Changing a minibinder against a DUF4176 domain-containing protein

The starting design is a helical minibinder of 63 residues: MRKLTAKQERASRAAARALKRYFPDVDTESPQVQILADGGALLMEKHKFKSADEWVRWFFGLN

Its target is a DUF4176 domain-containing protein: MRYYPVGTVVSVKDSNAMLMIAGYLPNVKEGKVYDYFGVAYPFGMLKMDDYICFDHKIIDKVVHMGYSDSQTEEFLDRYEEMLGLLKGNNHSEGFGE

Predicted starting complex, target first:
Amino acid sequence: MRYYPVGTVVSVKDSNAMLMIAGYLPNVKEGKVYDYFGVAYPFGMLKMDDYICFDHKIIDKVVHMGYSDSQTEEFLDRYEEMLGLLKGNNHSEGFGE
Amino acid sequence: MRKLTAKQERASRAAARALKRYFPDVDTESPQVQILADGGALLMEKHKFKSADEWVRWFFGLN
Repeated sequence: MRYYPVGTVVSVKDSNAMLMIAGYLPNVKEGKVYDYFGVAYPFGMLKMDDYICFDHKIIDKVVHMGYSDSQTEEFLDRYEEMLGLLKGNNHSEGFGE
Repeated sequence: MRKLTAKQERASRAAARALKRYFPDVDTESPQVQILADGGALLMEKHKFKSADEWVRWFFGLN
């Protein structure tokens, strides 16, 4: 699965919300690693922890693709490798952190 | 979500310290930074980086 670059605006399945992808740091809320974190389009964050964690699979459509160049592609390659390692040894279910 | 070995946990703490050196404003207590540090430990093991600083420079494209 290829990740979208930061700055990408997406619509969400089963919602009329739109999100802008702001980063990729895994969020371990209740032991789950997400694909992205983002902010509500168009206003962004109203406070410092006003972000939404979500997986690629909930994306309905790409409304606008973020800027991408070779730096983006190289970072995403490394990030996807890291996520593969973090996810690749999960047991039947995790008590995670 | 992967449980780390004791050796990998030590590497993760080194990775978190390196992240703080390169990005002084990060919150190393945050879950996001801790997960990134765990991923850094796994990447350091796989790629045989000589230090956590080398991983940070490589991962973020710094030189």

All structures and outcomes here are computed predictions, untested by experiment.

The binder's second helix spans the site. At one end, its Pro31, Gln32, Ile35 and Leu36 meet the target loop running from Leu25 to Val28. Further along, binder Leu42 and Leu43 lie against a target helix bearing Met82, Leu85 and Leu86, while binder Lys46 and His47 pair with target Glu81. From the third helix, Trp58 rests on target Arg78, and Phe59 sits among target Phe75, Arg78, Tyr79 and Met82. The binder's N-terminal loop reaches target Val33, Asn89 and Asn90.

Each step alters the incumbent, meaning the best design so far, and is judged against it.

Step 1. R2Y/L43W/W58Y weakens the modelled interaction. Binder Tyr2 spreads onto target Val33, Leu86 and Asn90, and Trp43 reaches target Arg78. However, binder position 58 loses its backbone hydrogen bond to that arginine, and Phe59 slips off target Tyr79. The added packing may come at the expense of the third helix's fit, and the starting design stays.

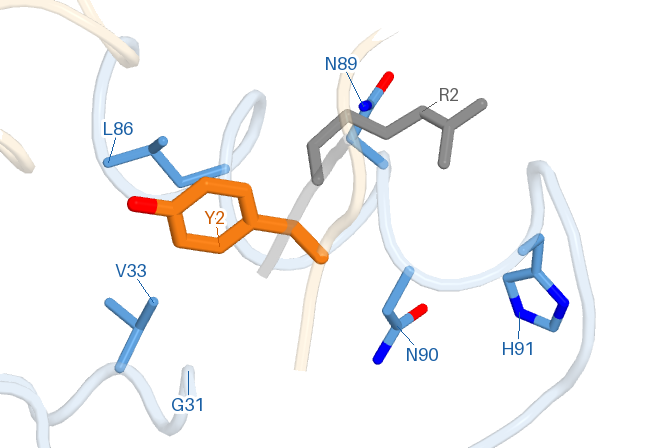
R2Y, with the old side chain gray, the new one orange, and target residues including Val33, Leu86 and Asn89 blue. In every panel, a dashed line is a polar contact in that particular model; only those that persist from model to model count as bonds in the text.

Step 2. F59L makes the modelled interaction much weaker, leaving no reliable placement for the binder. Leucine is still hydrophobic, but it is smaller and lacks a flat ring, so it probably cannot fill the space that phenylalanine occupies among target Phe75, Arg78, Tyr79 and Met82.

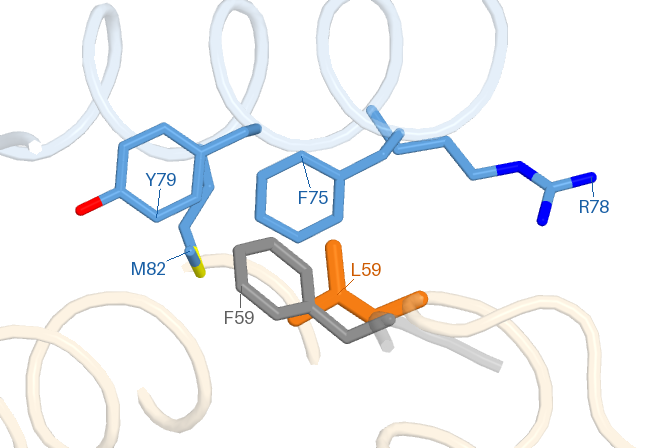
F59L with target Phe75, Arg78, Tyr79 and Met82.

Step 3. R2F/Q32D/L36H leaves the predicted strength about the same. Binder Phe2 lies on target Leu86 and Asn90, and Asp32 trades glutamine's contacts for a main-chain hydrogen bond with target Asn27. Binder His36 only grazes target Leu25 and Met82, where leucine packs. Gains and losses may cancel, and none of these changes is kept.

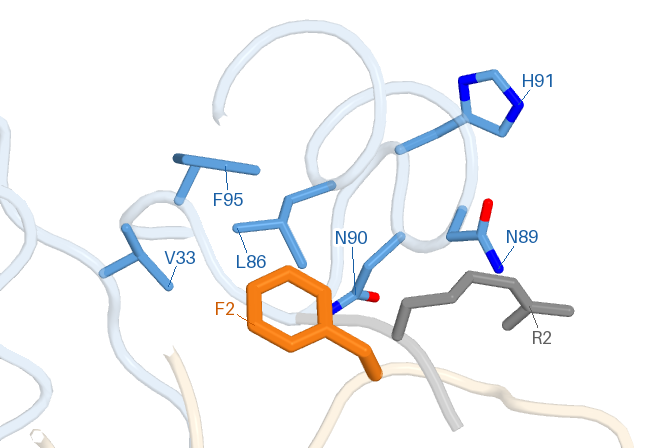
R2F with target Leu86, Asn89 and Asn90.

Step 4. With Q32Y/I35Y/W58Q, the modelled interaction gets far weaker, and no dependable pose emerges. The tyrosines might crowd the target's Leu25 to Val28 loop, while glutamine removes the broad ring lying on target Arg78. These possibilities cannot be separated here.

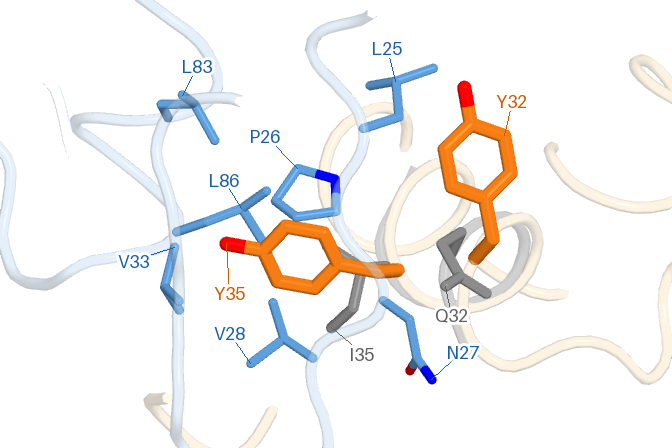
Q32Y/I35Y with target Leu25, Pro26, Asn27 and Val28.

Step 5. R2L/L42P/L43E sharply weakens the predicted interaction. The binder's position becomes uncertain, so only the old contacts offer clues. Both replaced leucines cover the hydrophobic face around target Leu85. Proline probably distorts the binder's second helix, and glutamate would bring a negative charge close to target Glu81.

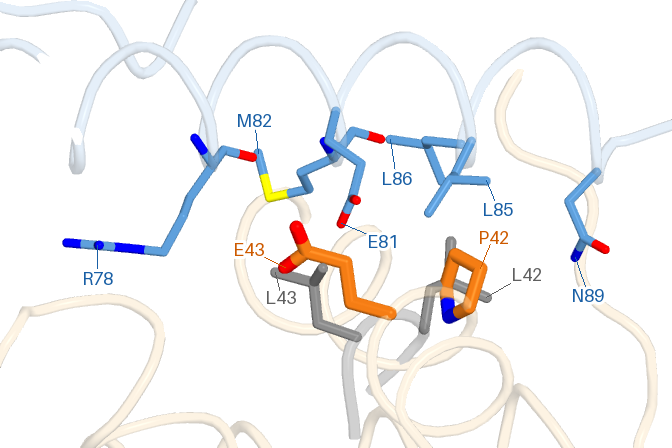
L42P/L43E with target Glu81, Met82, Leu85 and Leu86.

Step 6. P31S strengthens the modelled interaction and gives a new incumbent. At the start of the second helix, serine rests against target Val28 just as proline does, so the contacts do not explain the gain. Removing proline's rigid ring may let the helix end settle more comfortably.

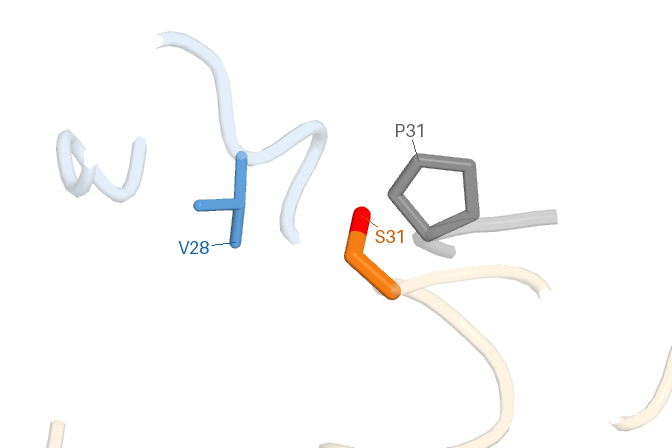
P31S with target Val28.

Step 7. After R2I/Q32Y/F59Q, the modelled interaction is much weaker. Binder Ile2 finds target Leu86, and Tyr32 stays on target Leu25, but Gln59 retains only target Met82 of phenylalanine's partners. A polar amide in that largely hydrophobic pocket is a likely cause, although binder Ser31 and Leu36 also lose packing against the target loop.

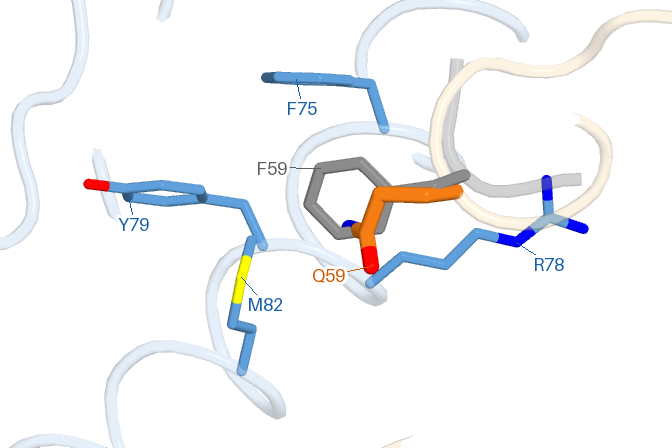
F59Q with target Phe75, Arg78, Tyr79 and Met82.

Step 8. R2M/Q32W/H47K brings a large drop in predicted strength. The new contacts look reasonable: binder Trp32 hydrogen-bonds to the backbone of target Leu25, Lys47 forms a salt bridge with target Glu81, and Met2 reaches target Leu86. Yet packing on target Glu81 and Val28 is lost, as is binder Met1's hydrogen bond to target Asn90. Attractive local contacts can evidently accompany a poorer overall fit.

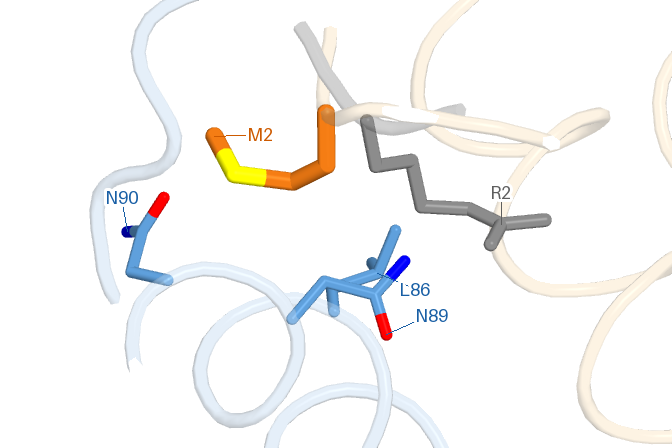
R2M with target Leu86, Asn89 and Asn90.

Step 9. M1E makes no appreciable difference to the modelled interaction and is not adopted. The binder's first residue gives up packing on target Val33 and a backbone hydrogen bond to target Asn90, and merely brushes target His91. Those terminal contacts seem to contribute little.

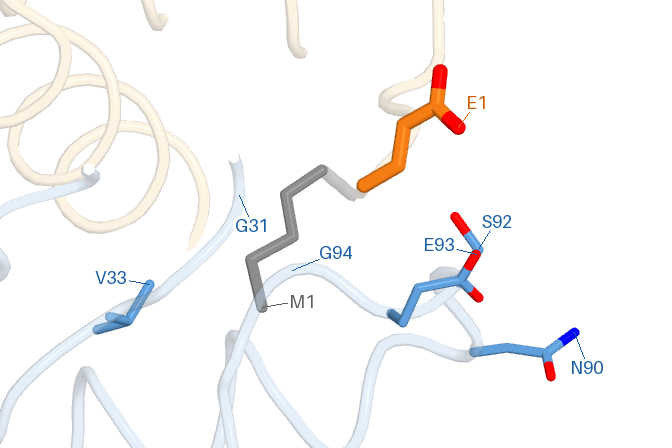
M1E with target Val33, Asn90 and Ser92.

Step 10. W58M weakens the modelled interaction greatly. Methionine preserves the backbone hydrogen bond to target Arg78 but no longer packs against it, and binder Ser31 and Ile35 lose contacts with the target loop. Tryptophan's flat face suits an arginine side chain, and this single change suggests that the hydrogen bond alone is not enough.

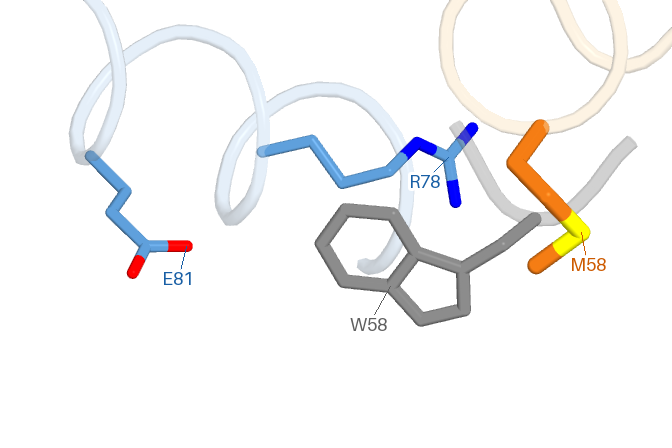
W58M with target Arg78 and Glu81.

Step 11. With M1N/K3F/H47S, predicted binding becomes far weaker, and the complex has no trustworthy arrangement. Serine is probably too short to reproduce binder His47's hydrogen bond and packing with target Glu81. Binder Lys3 has only glancing contacts to lose, though the N-terminal changes cannot be ruled out.

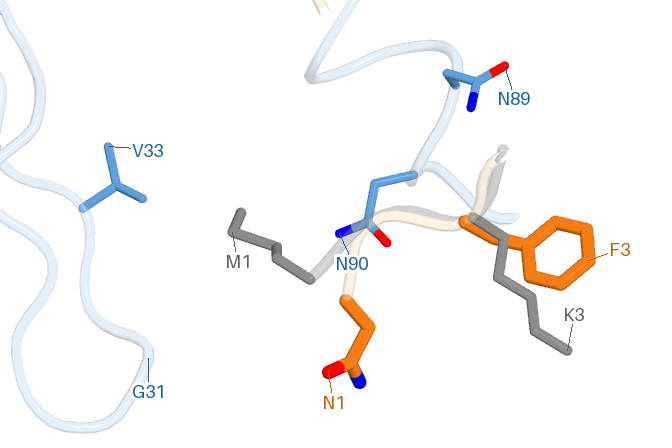
M1N/K3F, laid onto the incumbent's pose, with target Val33, Asn89 and Asn90.

Step 12. Q32R/I35R/D38N makes the modelled interaction much stronger, and all three changes carry forward. Where glutamine simply lies on target Leu25, binder Arg32 hydrogen-bonds to the backbone of target Tyr24 and Leu25 and extends its packing to target Pro26, Asn27 and Phe37. Arginine's reach and hydrogen-bond donors suit a loop with exposed carbonyls. Binder position 35 moves from target Pro26 and Val28 to Leu25 and Val33, and binder Ser31 gains a hydrogen bond to target Asn27. Binder Asn38 remains marginal to the interface. The closer hold on the loop plausibly explains the gain, but no single change is isolated.

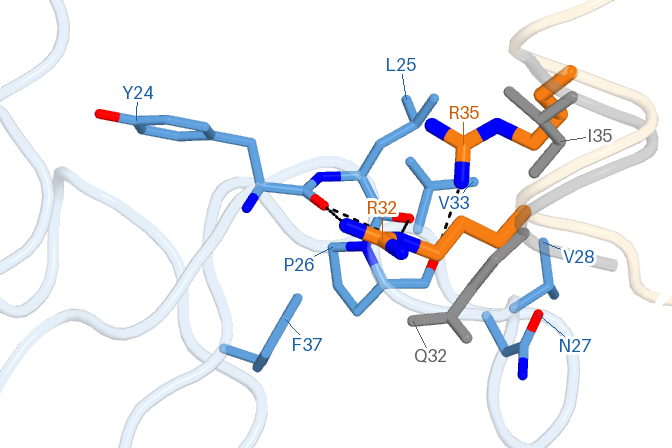
Q32R/I35R with target Tyr24, Leu25, Asn27, Val33 and Phe37.

Step 13. L36T/L42K/F59Y leaves the predicted interaction far weaker, without a convincing pose. Each change adds polarity at a hydrophobic contact: threonine by target Leu25 and Met82, lysine by target Leu85 and Leu86, and a hydroxyl in the pocket beside target Phe75. Burying any of these could be costly.

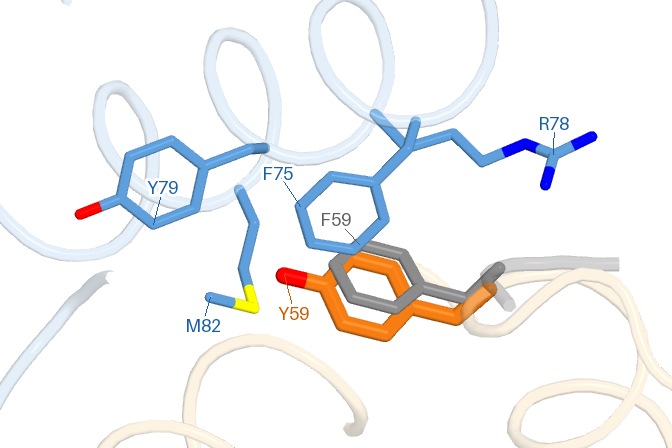
F59Y with target Phe75, Arg78, Tyr79 and Met82.

Step 14. Under S30P/L36Y/L42I, the modelled interaction weakens severely. Binder Tyr36 adds a hydrogen bond to the backbone of target Tyr24, but the pose shifts, Ser31 lets go of target Asn27 and Val28, and Ile42 misses target Leu86. The larger ring, or the proline just before the second helix, may displace the binder.

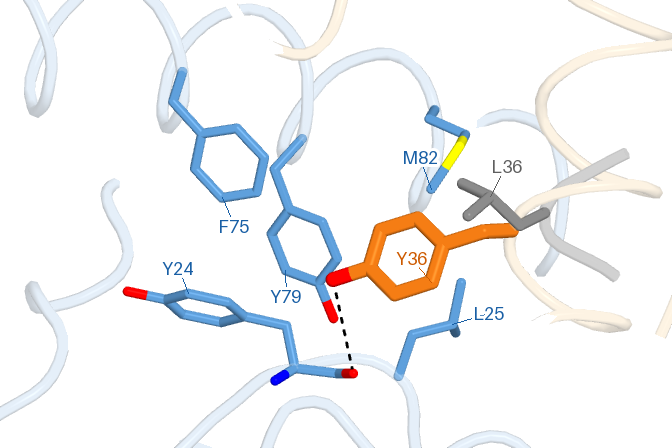
L36Y with target Tyr24, Leu25 and Met82.

Step 15. R35V/L42R/W58Y produces a much weaker modelled interaction. Binder Val35 touches target Val28 in place of Leu25 and Val33, and binder Arg32 loses its hold on target Asn27. Binder Arg42 and Tyr58 keep their predecessors' partners, although a charge on the target's leucines and a smaller ring on its Arg78 may also hurt.

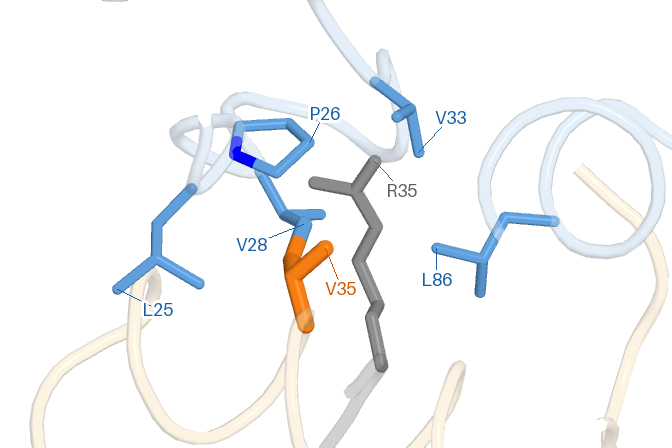
R35V with target Leu25, Val28 and Val33.

Step 16. F59M cuts the predicted strength steeply. Methionine still meets target Arg78, Tyr79 and Met82 but loses Phe75, and a new contact there from binder Phe60 does not make up for it. As with leucine and glutamine, the likely shortcoming is the absence of a rigid ring to fill the pocket.

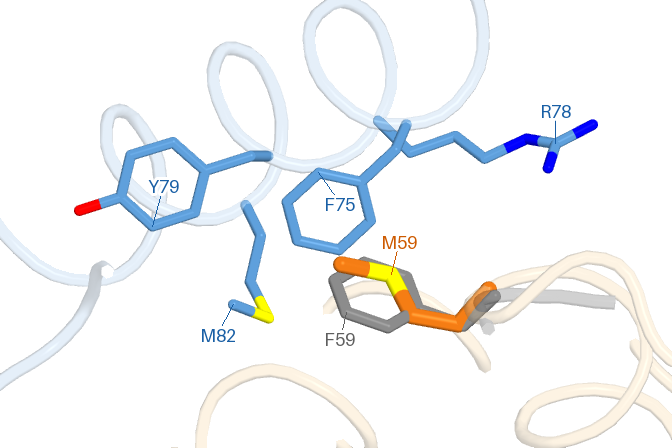
F59M with target Phe75, Arg78, Tyr79 and Met82.

Step 17. With M1E/A16L/F49M, the modelled interaction gets stronger, and this variant becomes the incumbent. The contacts do not say why: binder Glu1 only skims target Leu86, while Leu16 in the binder's first helix and Met49 in one of its loops have no lasting target contact. Since M1E alone is neutral in step 9, altered packing within the binder is one possibility.

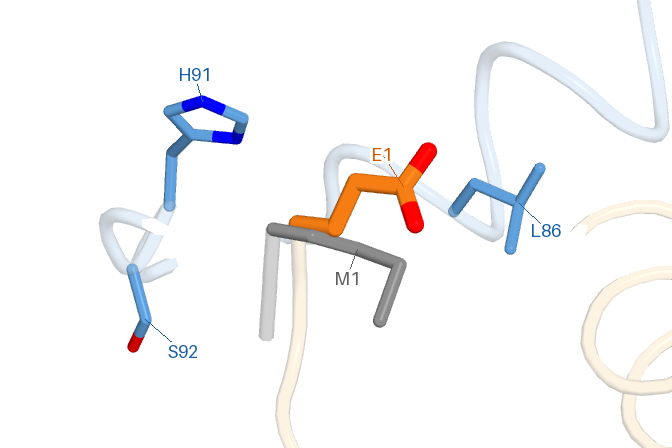
M1E with target Leu86, His91 and Ser92.

Step 18. R35E makes the predicted interaction much weaker and is discarded. The side chain leaves target Leu25 and Val33 for Val28 and Leu86, while binder Arg2 and Ser31 lose hydrogen bonds to the target's backbone. A shorter, acidic residue probably fits these hydrophobic surroundings poorly and unsettles other contacts.

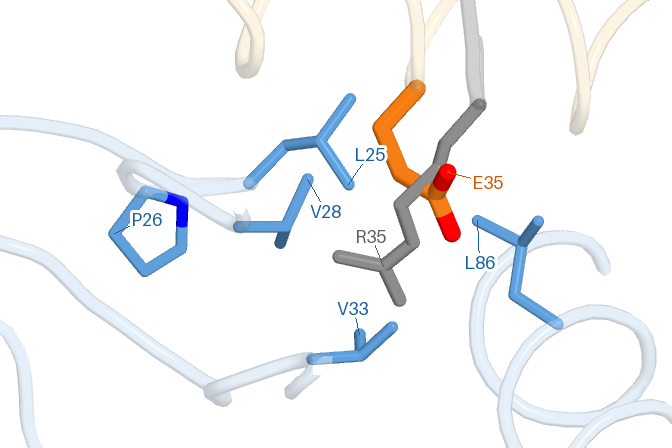
R35E with target Leu25, Val28, Val33 and Leu86.

The best design is the incumbent from step 17, carrying M1E/A16L/P31S/Q32R/I35R/D38N/F49M. Its interface is confidently predicted, and its modelled interaction is far stronger than the starting design's.

Final sequence: ERKLTAKQERASRAALRALKRYFPDVDTESSRVQRLANGGALLMEKHKMKSADEWVRWFFGLN

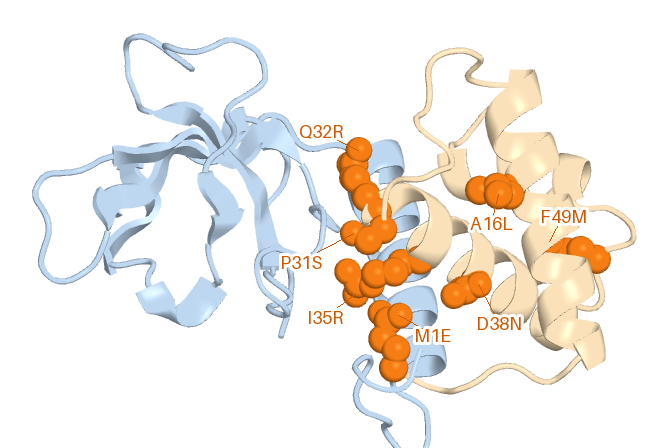
The final complex, with the target pale blue, the binder pale orange, and side chains that differ from the start as orange spheres.

Against the target's helical face, the predictions favor aromatic and hydrophobic side chains. The clearest evidence is for binder Phe59, in the pocket formed by target Phe75, Arg78, Tyr79 and Met82, and for binder Trp58 over that arginine. Binder leucines at 36, 42 and 43 cover target Leu25, Met82, Leu85 and Leu86, although they are only ever changed alongside other residues. At the edge of this patch, binder Lys46 and His47 supply polar partners for target Glu81.

Against the target's Tyr24 to Val28 loop, the predictions favor a small serine at binder position 31 and the arginines at 32 and 35 that arrive together with Asn38. Here long side chains provide packing and, at 32, hydrogen bonds to the target's backbone. Binder Arg2 adds hydrogen bonds at the end of the target helix, while position 1 appears tolerant.

The predictions argue against giving up the rings at binder positions 58 and 59 or placing an acid at 35. Less directly, they also discourage proline or charge at 42 and 43, and a short side chain at 47.